# Side-chain choices in a minibinder against UPF0102 protein JGI1_02250

The target was the bacterial UPF0102 protein JGI1_02250: MKKDKGKIGEDIAVKFLSRKGYKILKRNYRYGHGEIDIIAMDKDVLIFVEVRMKLSDKFGSPEDSITIKKREQLKKIANAFIQMNDVNFSECRFDVIGITFKDGKFTINHIENAFQ

The starting design was a 66-residue minibinder: QKEKPGKKPEVEATEDKNGNLTAEFKNLTKEQKEEVMERFLKKLARDIDFEEFKEAAEKALRELLQ

Predicted starting complex, target first:
């Protein structure tokens, strides 16, 4: 995916989450060699969001492509955010927002608790 | 113009109970699908609710067809 389309996907995801009532805390939070696309809050729940955008019929679902190694990387970055920022929350979770255009069908799909 | 869809282009927009949004563009060529997608993405830069999502999809198709 080209970087310009990646930013478009993140912009869409931010608006989608904001419309659902989430407060956007941070975008593109980097720690070490990785990043978390969106960090948001829904009431007292801290939410780390991965945005996946697939605009081709050749690839599977964005939700299907998060490897075990990627999950561990995201957990490490999330822990760094929590340790380095003064944020109050009762629980946290990892979500995926999948944005696809496949065979003429455009979807925005929000998967809560996409991985543990 | 060969291999054009035999039916009128249209778009159907749906929202599920979780707020997930779908727009399905029907009866378009591959090139038209690529162009309408670009127009649609450009319109989605604003607030998204189902009515705005549906309107953006319909406008993108209308602009493609004029």
């Amino acid at each position: 995916m080209k970087k310009d389309k990646g930013k478009i996907g993140e912009d869409i995801a931010v608006k989608f989450l904001s419309r659902k009532g989430y407060k956007i805390l941070k975008r593109n939070y980097r720690y070490g060699h990785g990043e978390i696309d969106i960090i948001a809050m829904d009431k007292d729940v801290l939410i780390f969001v991965e945005v996946r955008m697939k605009l081709s019929d050749k690839f599977g679902s964005p939700e299907d492509s998060i490897t075990i190694k990627k999950r561990e990387q995201l957990k490490k970055i999330a822990n760094a955010f929590i340790q380095m920022n003064d944020v109050n929350f009762s629980e946290c979770r990892f979500d995926v927002i999948g944005i696809t255009f496949k065979d003429g069908k455009f979807t925005i799909n929000h998967i809560e608790n996409a991985f543990q | 113009q060969k291999e054009k869809p035999g039916k009128k282009p249209e778009v159907e927009a749906t929202e599920d109970k979780n707020g997930n949004l779908t727009a399905e563009f029907k009866n378009l060529t591959k090139e038209q699908k690529e162009e309408v997608m670009e127009r649609f993405l450009k319109k989605l830069a604003r607030d998204i609710d189902f009515e705005e999502f549906k309107e953006a999809a319909e406008k993108a198709l209308r602009e493609l067809l004029q």

The site combined an exposed strand edge with a hydrophobic surface. The binder's second strand formed backbone hydrogen bonds with target Gly104, Phe106 and Ile108, while its first helix lay across target Ile12, Met53, Leu55, Phe101 and Phe106. The binder loop after that helix met a target helix bearing Lys15, Phe16 and Arg19. All structures and binding effects described here were computed, not measured.

## 1. M37L

Met37, in the binder's first helix, rested against target Leu55 and Phe101. The sequence containing M37L was predicted to bind far more tightly and became the best design so far.

Leu37 kept both neighbors and also reached target Phe106, although contacts with target Thr107 and Ile8 were lost elsewhere. Leucine is branched and less flexible than methionine, so it probably fitted this hydrophobic patch better while giving up less freedom on binding.

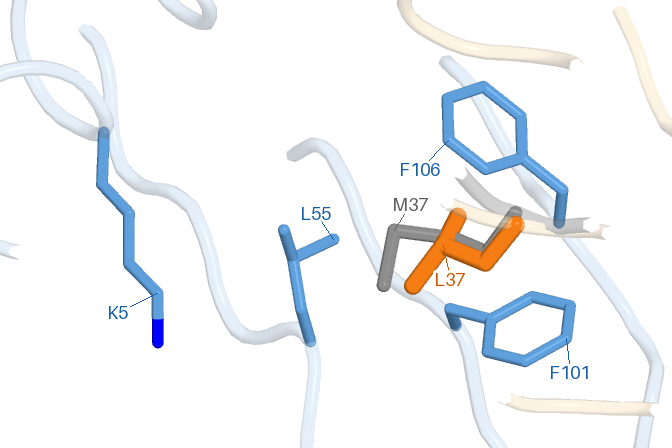
M37L is shown with the old side chain in gray, the new one in orange, and target Lys5, Leu55, Phe101 and Phe106 in blue. In every panel, a dashed line is a polar contact in that particular model; the text counts only contacts that most of the models share.

## 2. L37M and K43L

Binder Leu37 touched target Leu55, Phe101 and Phe106, whereas Lys43, on the same binder helix, had no lasting partner. Predicted binding under L37M and K43L was impaired, and neither mutation was kept.

Met37 touched only target Phe101, and Leu43 stayed out of the interface. Poorer packing at position 37 was the likely cause, though an effect of K43L could not be excluded.

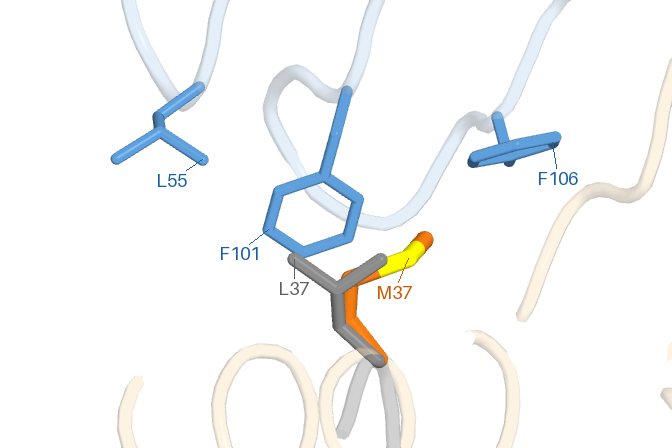
L37M is shown beside target Leu55, Phe101 and Phe106.

## 3. L37F and D49L

This mutant replaced binder Leu37, on the hydrophobic patch, and Asp49, a loop residue lying against target Arg19. It was predicted to be a far worse binder and was set aside.

Both new side chains kept their predecessors' partners. Binder Glu38 gained a salt bridge to target Lys5, but binder Phe25 and Lys33 lost contact with target Phe101. The larger ring may have disturbed nearby packing, and leucine could not complement arginine's charge. This mutant alone did not separate the two effects.

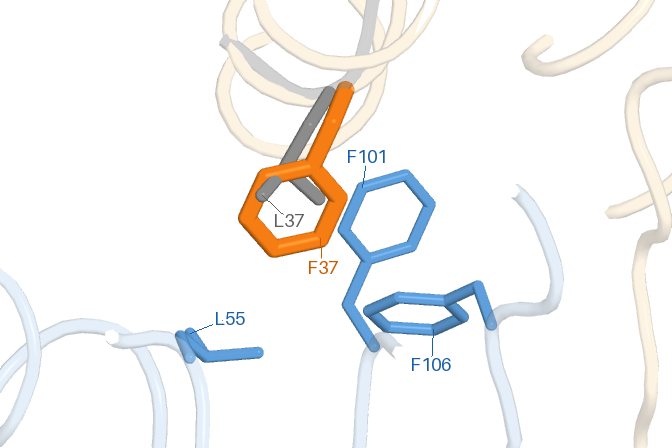
L37F is shown with target Leu55, Phe101 and Phe106.

## 4. L37F

Here phenylalanine alone replaced binder Leu37, beside target Leu55, Phe101 and Phe106. Under L37F, the computed affinity fell sharply, so leucine stayed.

Phe37 reached the same residues and the salt bridge to target Lys5 reappeared, but binder Phe25 again lost target Phe101. L37F was thus sufficient for a large loss, leaving the effect of D49L unresolved. A bulky, rigid ring probably fitted poorly despite touching the same neighbors.

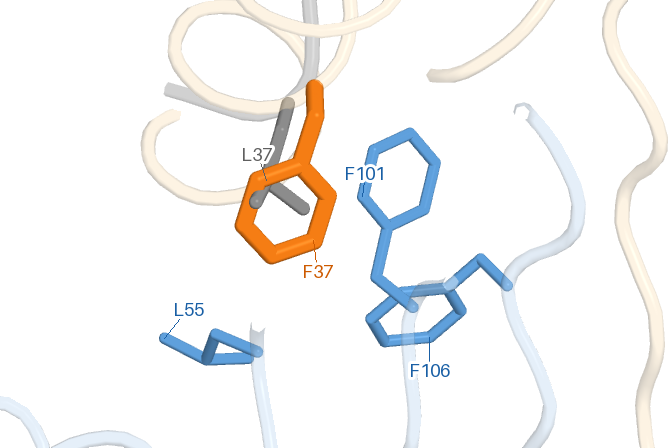
The single mutation L37F is shown among target Leu55, Phe101 and Phe106.

## 5. R46K

Arg46, late in the binder's first helix, made a backbone hydrogen bond to target Lys15. The sequence containing R46K was predicted to bind about as tightly as the best design so far, and Arg46 was retained.

Lys46 only grazed target Lys15. The exchange conserved the positive charge, and the hydrogen bond apparently contributed little.

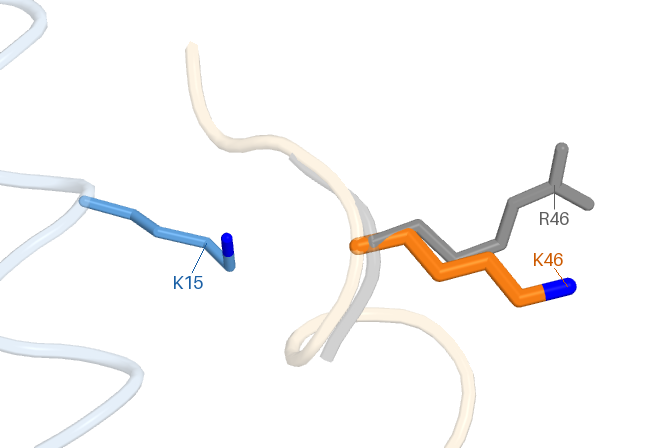
R46K is shown next to target Lys15.

## 6. F40V

Phe40, in the binder's first helix, leaned against target Phe106. Modelled binding under F40V was severely impaired, and the mutation was dropped.

Val40 still touched target Phe106, but binder Phe25 lost target Phe101. Valine offers much less surface than phenylalanine and is less favorable in a helix, so it may have loosened the packing around this position.

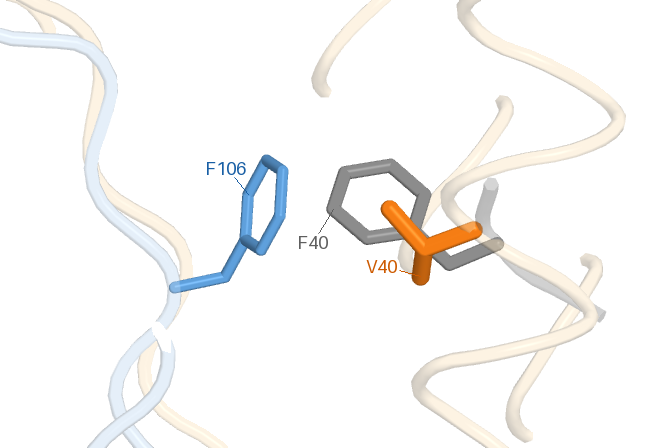
F40V is shown beside target Phe106.

## 7. N20M

Asn20, on the binder's second strand, lay against target Asn109 and hydrogen-bonded to it and to the backbone of target His110. N20M was predicted to be a roughly neutral change and was not adopted.

Met20 lost those hydrogen bonds and instead rested on target Thr107 and Asn109. The added packing may have offset the lost polar interactions.

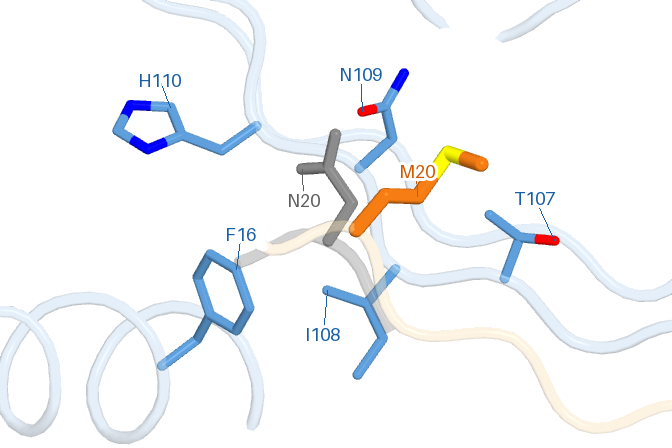
N20M is shown with target Phe16, Thr107, Ile108, Asn109 and His110.

## 8. K33Q and I48V

Lys33, in the binder's first helix, touched target Phe101, Asp103 and Gly104, while binder loop residue Ile48 touched target Ile12, Lys15 and Ile108. Under K33Q and I48V, the predicted affinity rose, and both joined M37L in the best design so far.

Gln33 kept the same neighbors, suggesting that a positive charge was unnecessary there. The smaller Val48 lay against target Lys15 and Phe16, perhaps seating the loop more comfortably. Neither mutation could be credited alone.

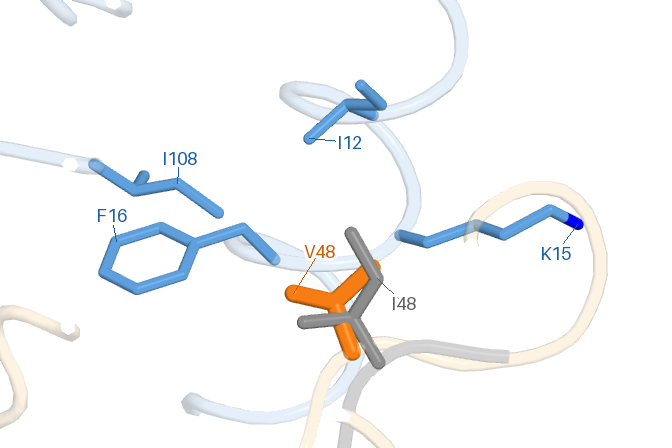
I48V is shown among target Ile12, Lys15, Phe16 and Ile108.

## 9. E24V and A45E

Glu24, on the binder's second strand, lay against target Lys105, and Ala45, in its first helix, only brushed target Lys15. Predicted binding under E24V and A45E improved, and both were carried forward.

Val24 kept the contact with target Lys105, and Glu45 made a backbone hydrogen bond to target Lys15. Valine favors strands and may have steadied the pairing edge. Glutamate may have suited the nearby positive charge, although no salt bridge appeared. Their separate contributions remained unknown.

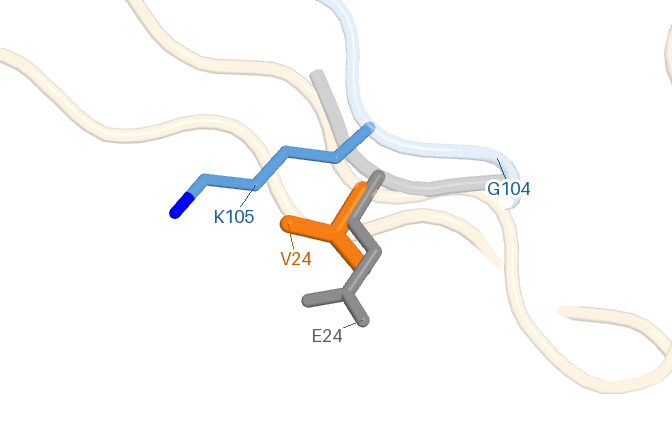
E24V is shown beside target Gly104 and Lys105.

## 10. L37M and F40L

Binder Leu37 and Phe40 both touched target Phe106, with Leu37 also meeting target Leu55 and Phe101. The mutant carrying L37M and F40L was predicted to be a worse binder and was discarded.

Leu40 still reached target Phe106, but Met37 did not, and binder Leu41 gained contact with target Ile8. Thinner coverage of the target's aromatic ring was a plausible cause, to which either mutation might have contributed.

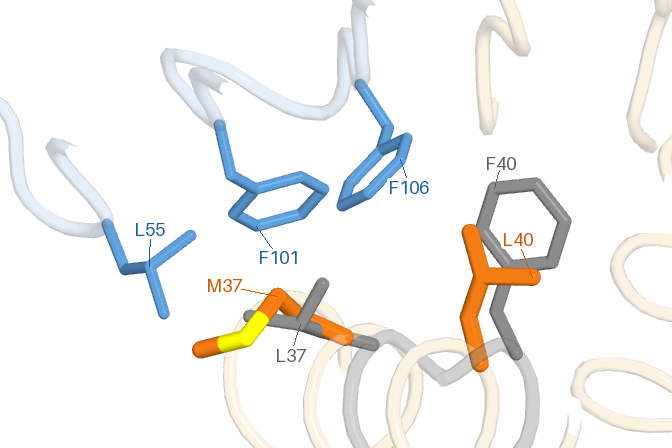
L37M and F40L are shown with target Leu55, Phe101 and Phe106.

## 11. L21V and F25L

Both mutations lay in the binder's pairing strand. Leu21 touched target Phe16 and Ile108 and bonded to the latter backbone to backbone, while Phe25 similarly touched and bonded to target Gly104. The sequence containing L21V and F25L was predicted to bind far more loosely and was not kept.

The mutant could not be placed reliably on the target, so no contacts could explain the loss. Shrinking both side chains may have removed support for the strand.

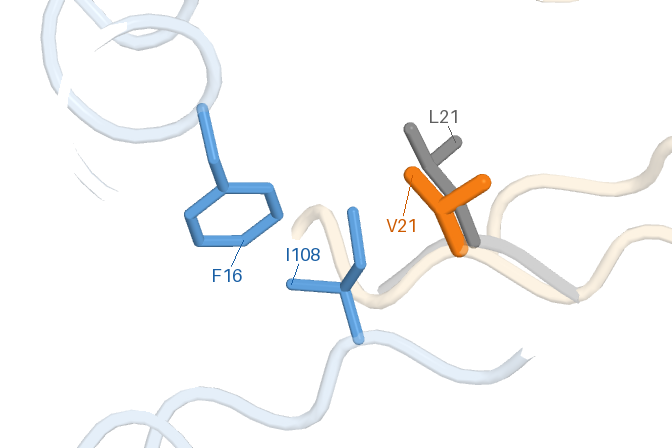
L21V is shown near target Phe16 and Ile108.

## 12. Q33W and V48D

Binder Gln33 touched target Phe101, Asp103 and Gly104, and binder Val48 touched target Lys15 and Phe16. Computed binding under Q33W and V48D was roughly preserved, and the best design so far stood.

Trp33 kept the same partners, while Asp48 made no persistent contact. Among other shifts, target Arg19 lost its packing with binder Asp49 but formed a salt bridge with binder Glu15, and binder Phe50 reached target Lys15. Gains and losses may have cancelled.

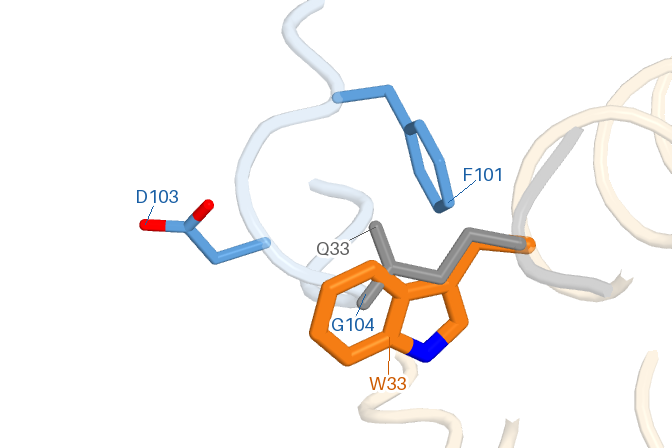
Q33W is shown with target Phe101, Asp103 and Gly104.

## 13. G19Y and V48M

Gly19, at the start of the binder's second strand, skimmed target Phe16, and binder Val48 rested on that ring and on target Lys15. Under G19Y and V48M, the predicted affinity dropped steeply, and both were rejected.

No dependable bound arrangement emerged, leaving the new contacts unknown. Larger side chains may have crowded target Phe16, or the binder may have needed glycine's backbone flexibility.

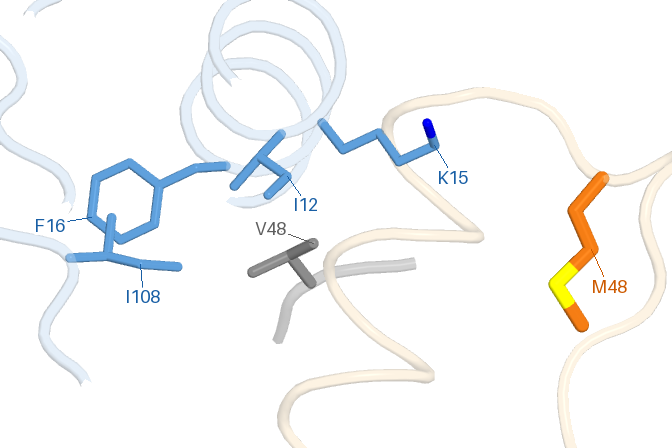
V48M is shown with target Ile12, Lys15, Phe16 and Ile108, with the mutant superimposed on the earlier design's pose.

## 14. L37M

Methionine alone now replaced binder Leu37, which touched target Leu55, Phe101 and Phe106. The sequence containing L37M was predicted to bind more loosely, so leucine remained.

Met37 again failed to reach target Phe106, the likely reason for the loss. Elsewhere, a salt bridge formed with target Lys5 and another broke at target Asp57. Because L37M was harmful by itself, mutant 10 did not establish a cost for F40L.

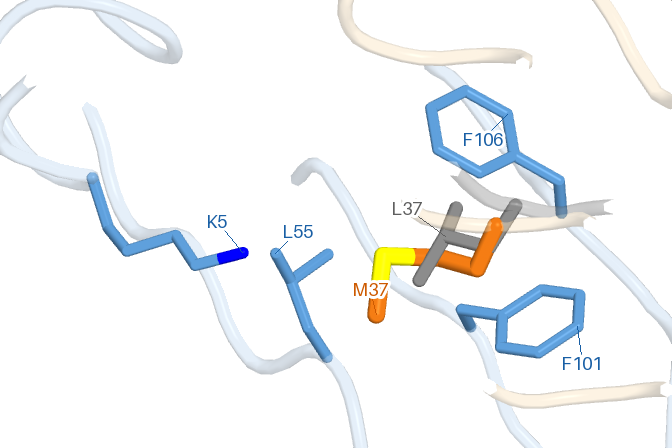
L37M is shown among target Lys5, Leu55, Phe101 and Phe106.

## 15. L37V

Binder Leu37, in contact with target Leu55, Phe101 and Phe106, was shortened to valine. The change was predicted to be about neutral and was not carried forward.

Val37 lost target Leu55 but kept both aromatic partners, while binder Val24 lost target Lys105. Together with the methionine and phenylalanine mutants, this suggested that position 37 needed to reach target Phe106 without excess bulk, and that touching target Leu55 mattered less.

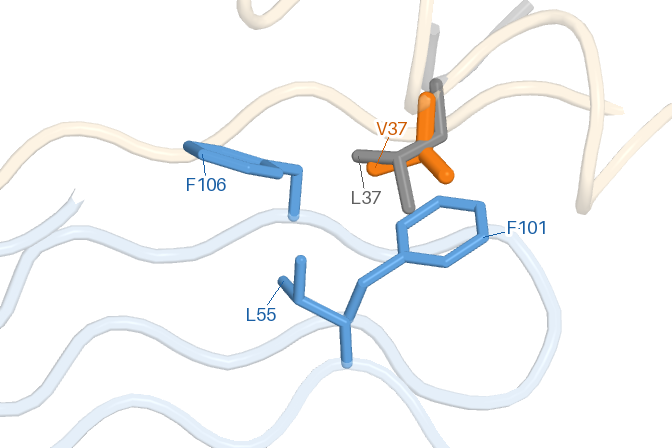
L37V is shown beside target Leu55, Phe101 and Phe106.

## 16. A23Q and V48A

Ala23, in the middle of the binder's pairing strand, bonded backbone to backbone with target Phe106, and binder Val48 touched target Lys15 and Phe16. Predicted binding under A23Q and V48A was greatly impaired, and neither was retained.

Gln23 kept the bond and also pressed against target Phe106, while Ala48 traded its packing for a backbone hydrogen bond to target Arg19. Other losses included the contact of binder Leu21 with target Phe16. A larger polar group beside one ring, or the uncovering of the other, may have been responsible.

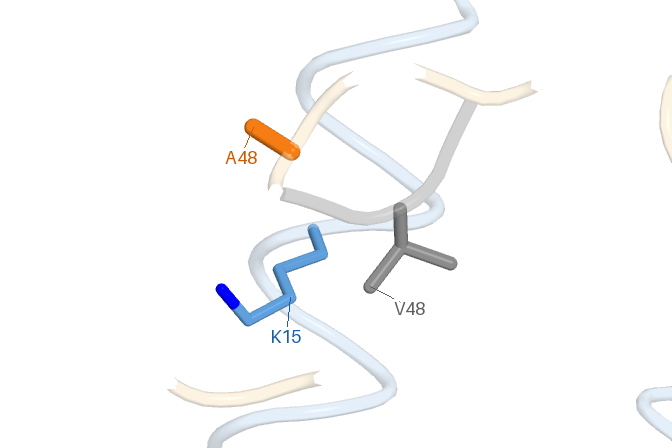
V48A is shown near target Lys15, with the previous binder superimposed on the new pose.

## 17. T22I and K30H

Thr22, on the binder's second strand, touched target Lys105 and Thr107, and Lys30, in its first helix, formed a salt bridge with target Asp57. Under T22I and K30H, the predicted affinity hardly moved, and neither was adopted.

Ile22 touched only target Lys105, and His30 had no regular partner. Unless the mutations offset each other, the salt bridge was probably worth little, as is common for ion pairs exposed to water.

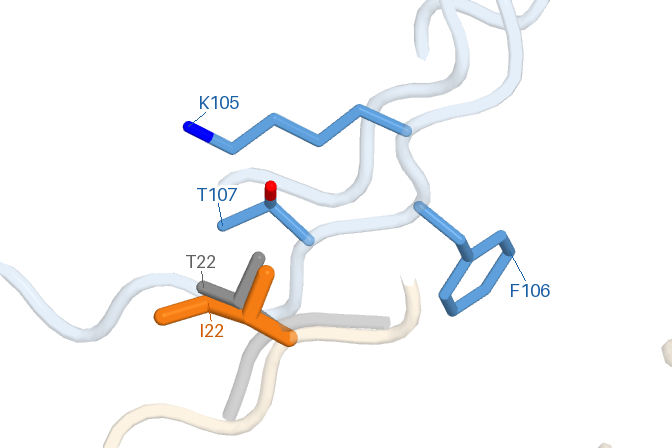
T22I is shown with target Lys105, Phe106 and Thr107.

## The final design and what the target favors

The best design overall was mutant 9, which carried E24V, K33Q, M37L, A45E and I48V: QKEKPGKKPEVEATEDKNGNLTAVFKNLTKEQQEEVLERFLKKLERDVDFEEFKEAAEKALRELLQ

It was predicted to bind far better than the starting design, and its interface was modelled with confidence.

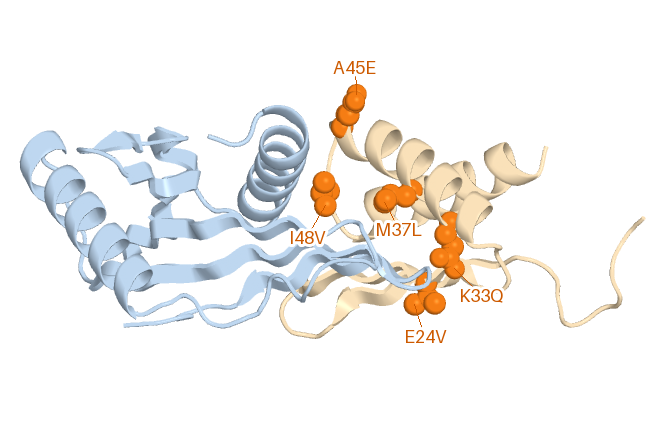
The final complex is shown with the target in pale blue, the binder in pale orange, and side chains that differ from the start as orange spheres.

The predictions favored a binder that paired a strand with the target through positions 21, 23 and 25 and surrounded target Phe106 with hydrophobic side chains, here binder Leu37, Phe40, Leu41, Leu44 and Phe53. The clearest preferences were for a compact, branched residue at position 37, either leucine or valine, and for phenylalanine over valine at position 40.

Around this center, the predictions favored binder Gln33 with Val48, and Val24 with Glu45, each supported only as a pair. Binder positions 20, 22, 30 and 46 tolerated the substitutions tried, suggesting that their polar contacts mattered less than the central fit.

The predictions argued against methionine or phenylalanine at position 37 and valine at position 40. They also disfavored shrinking positions 21 and 25 together, enlarging 19 and 48 together, and combining Gln23 with Ala48. The cautious choice on the binder's strand was therefore to keep Gly19 and Ala23 small, and Leu21 and Phe25 large and hydrophobic.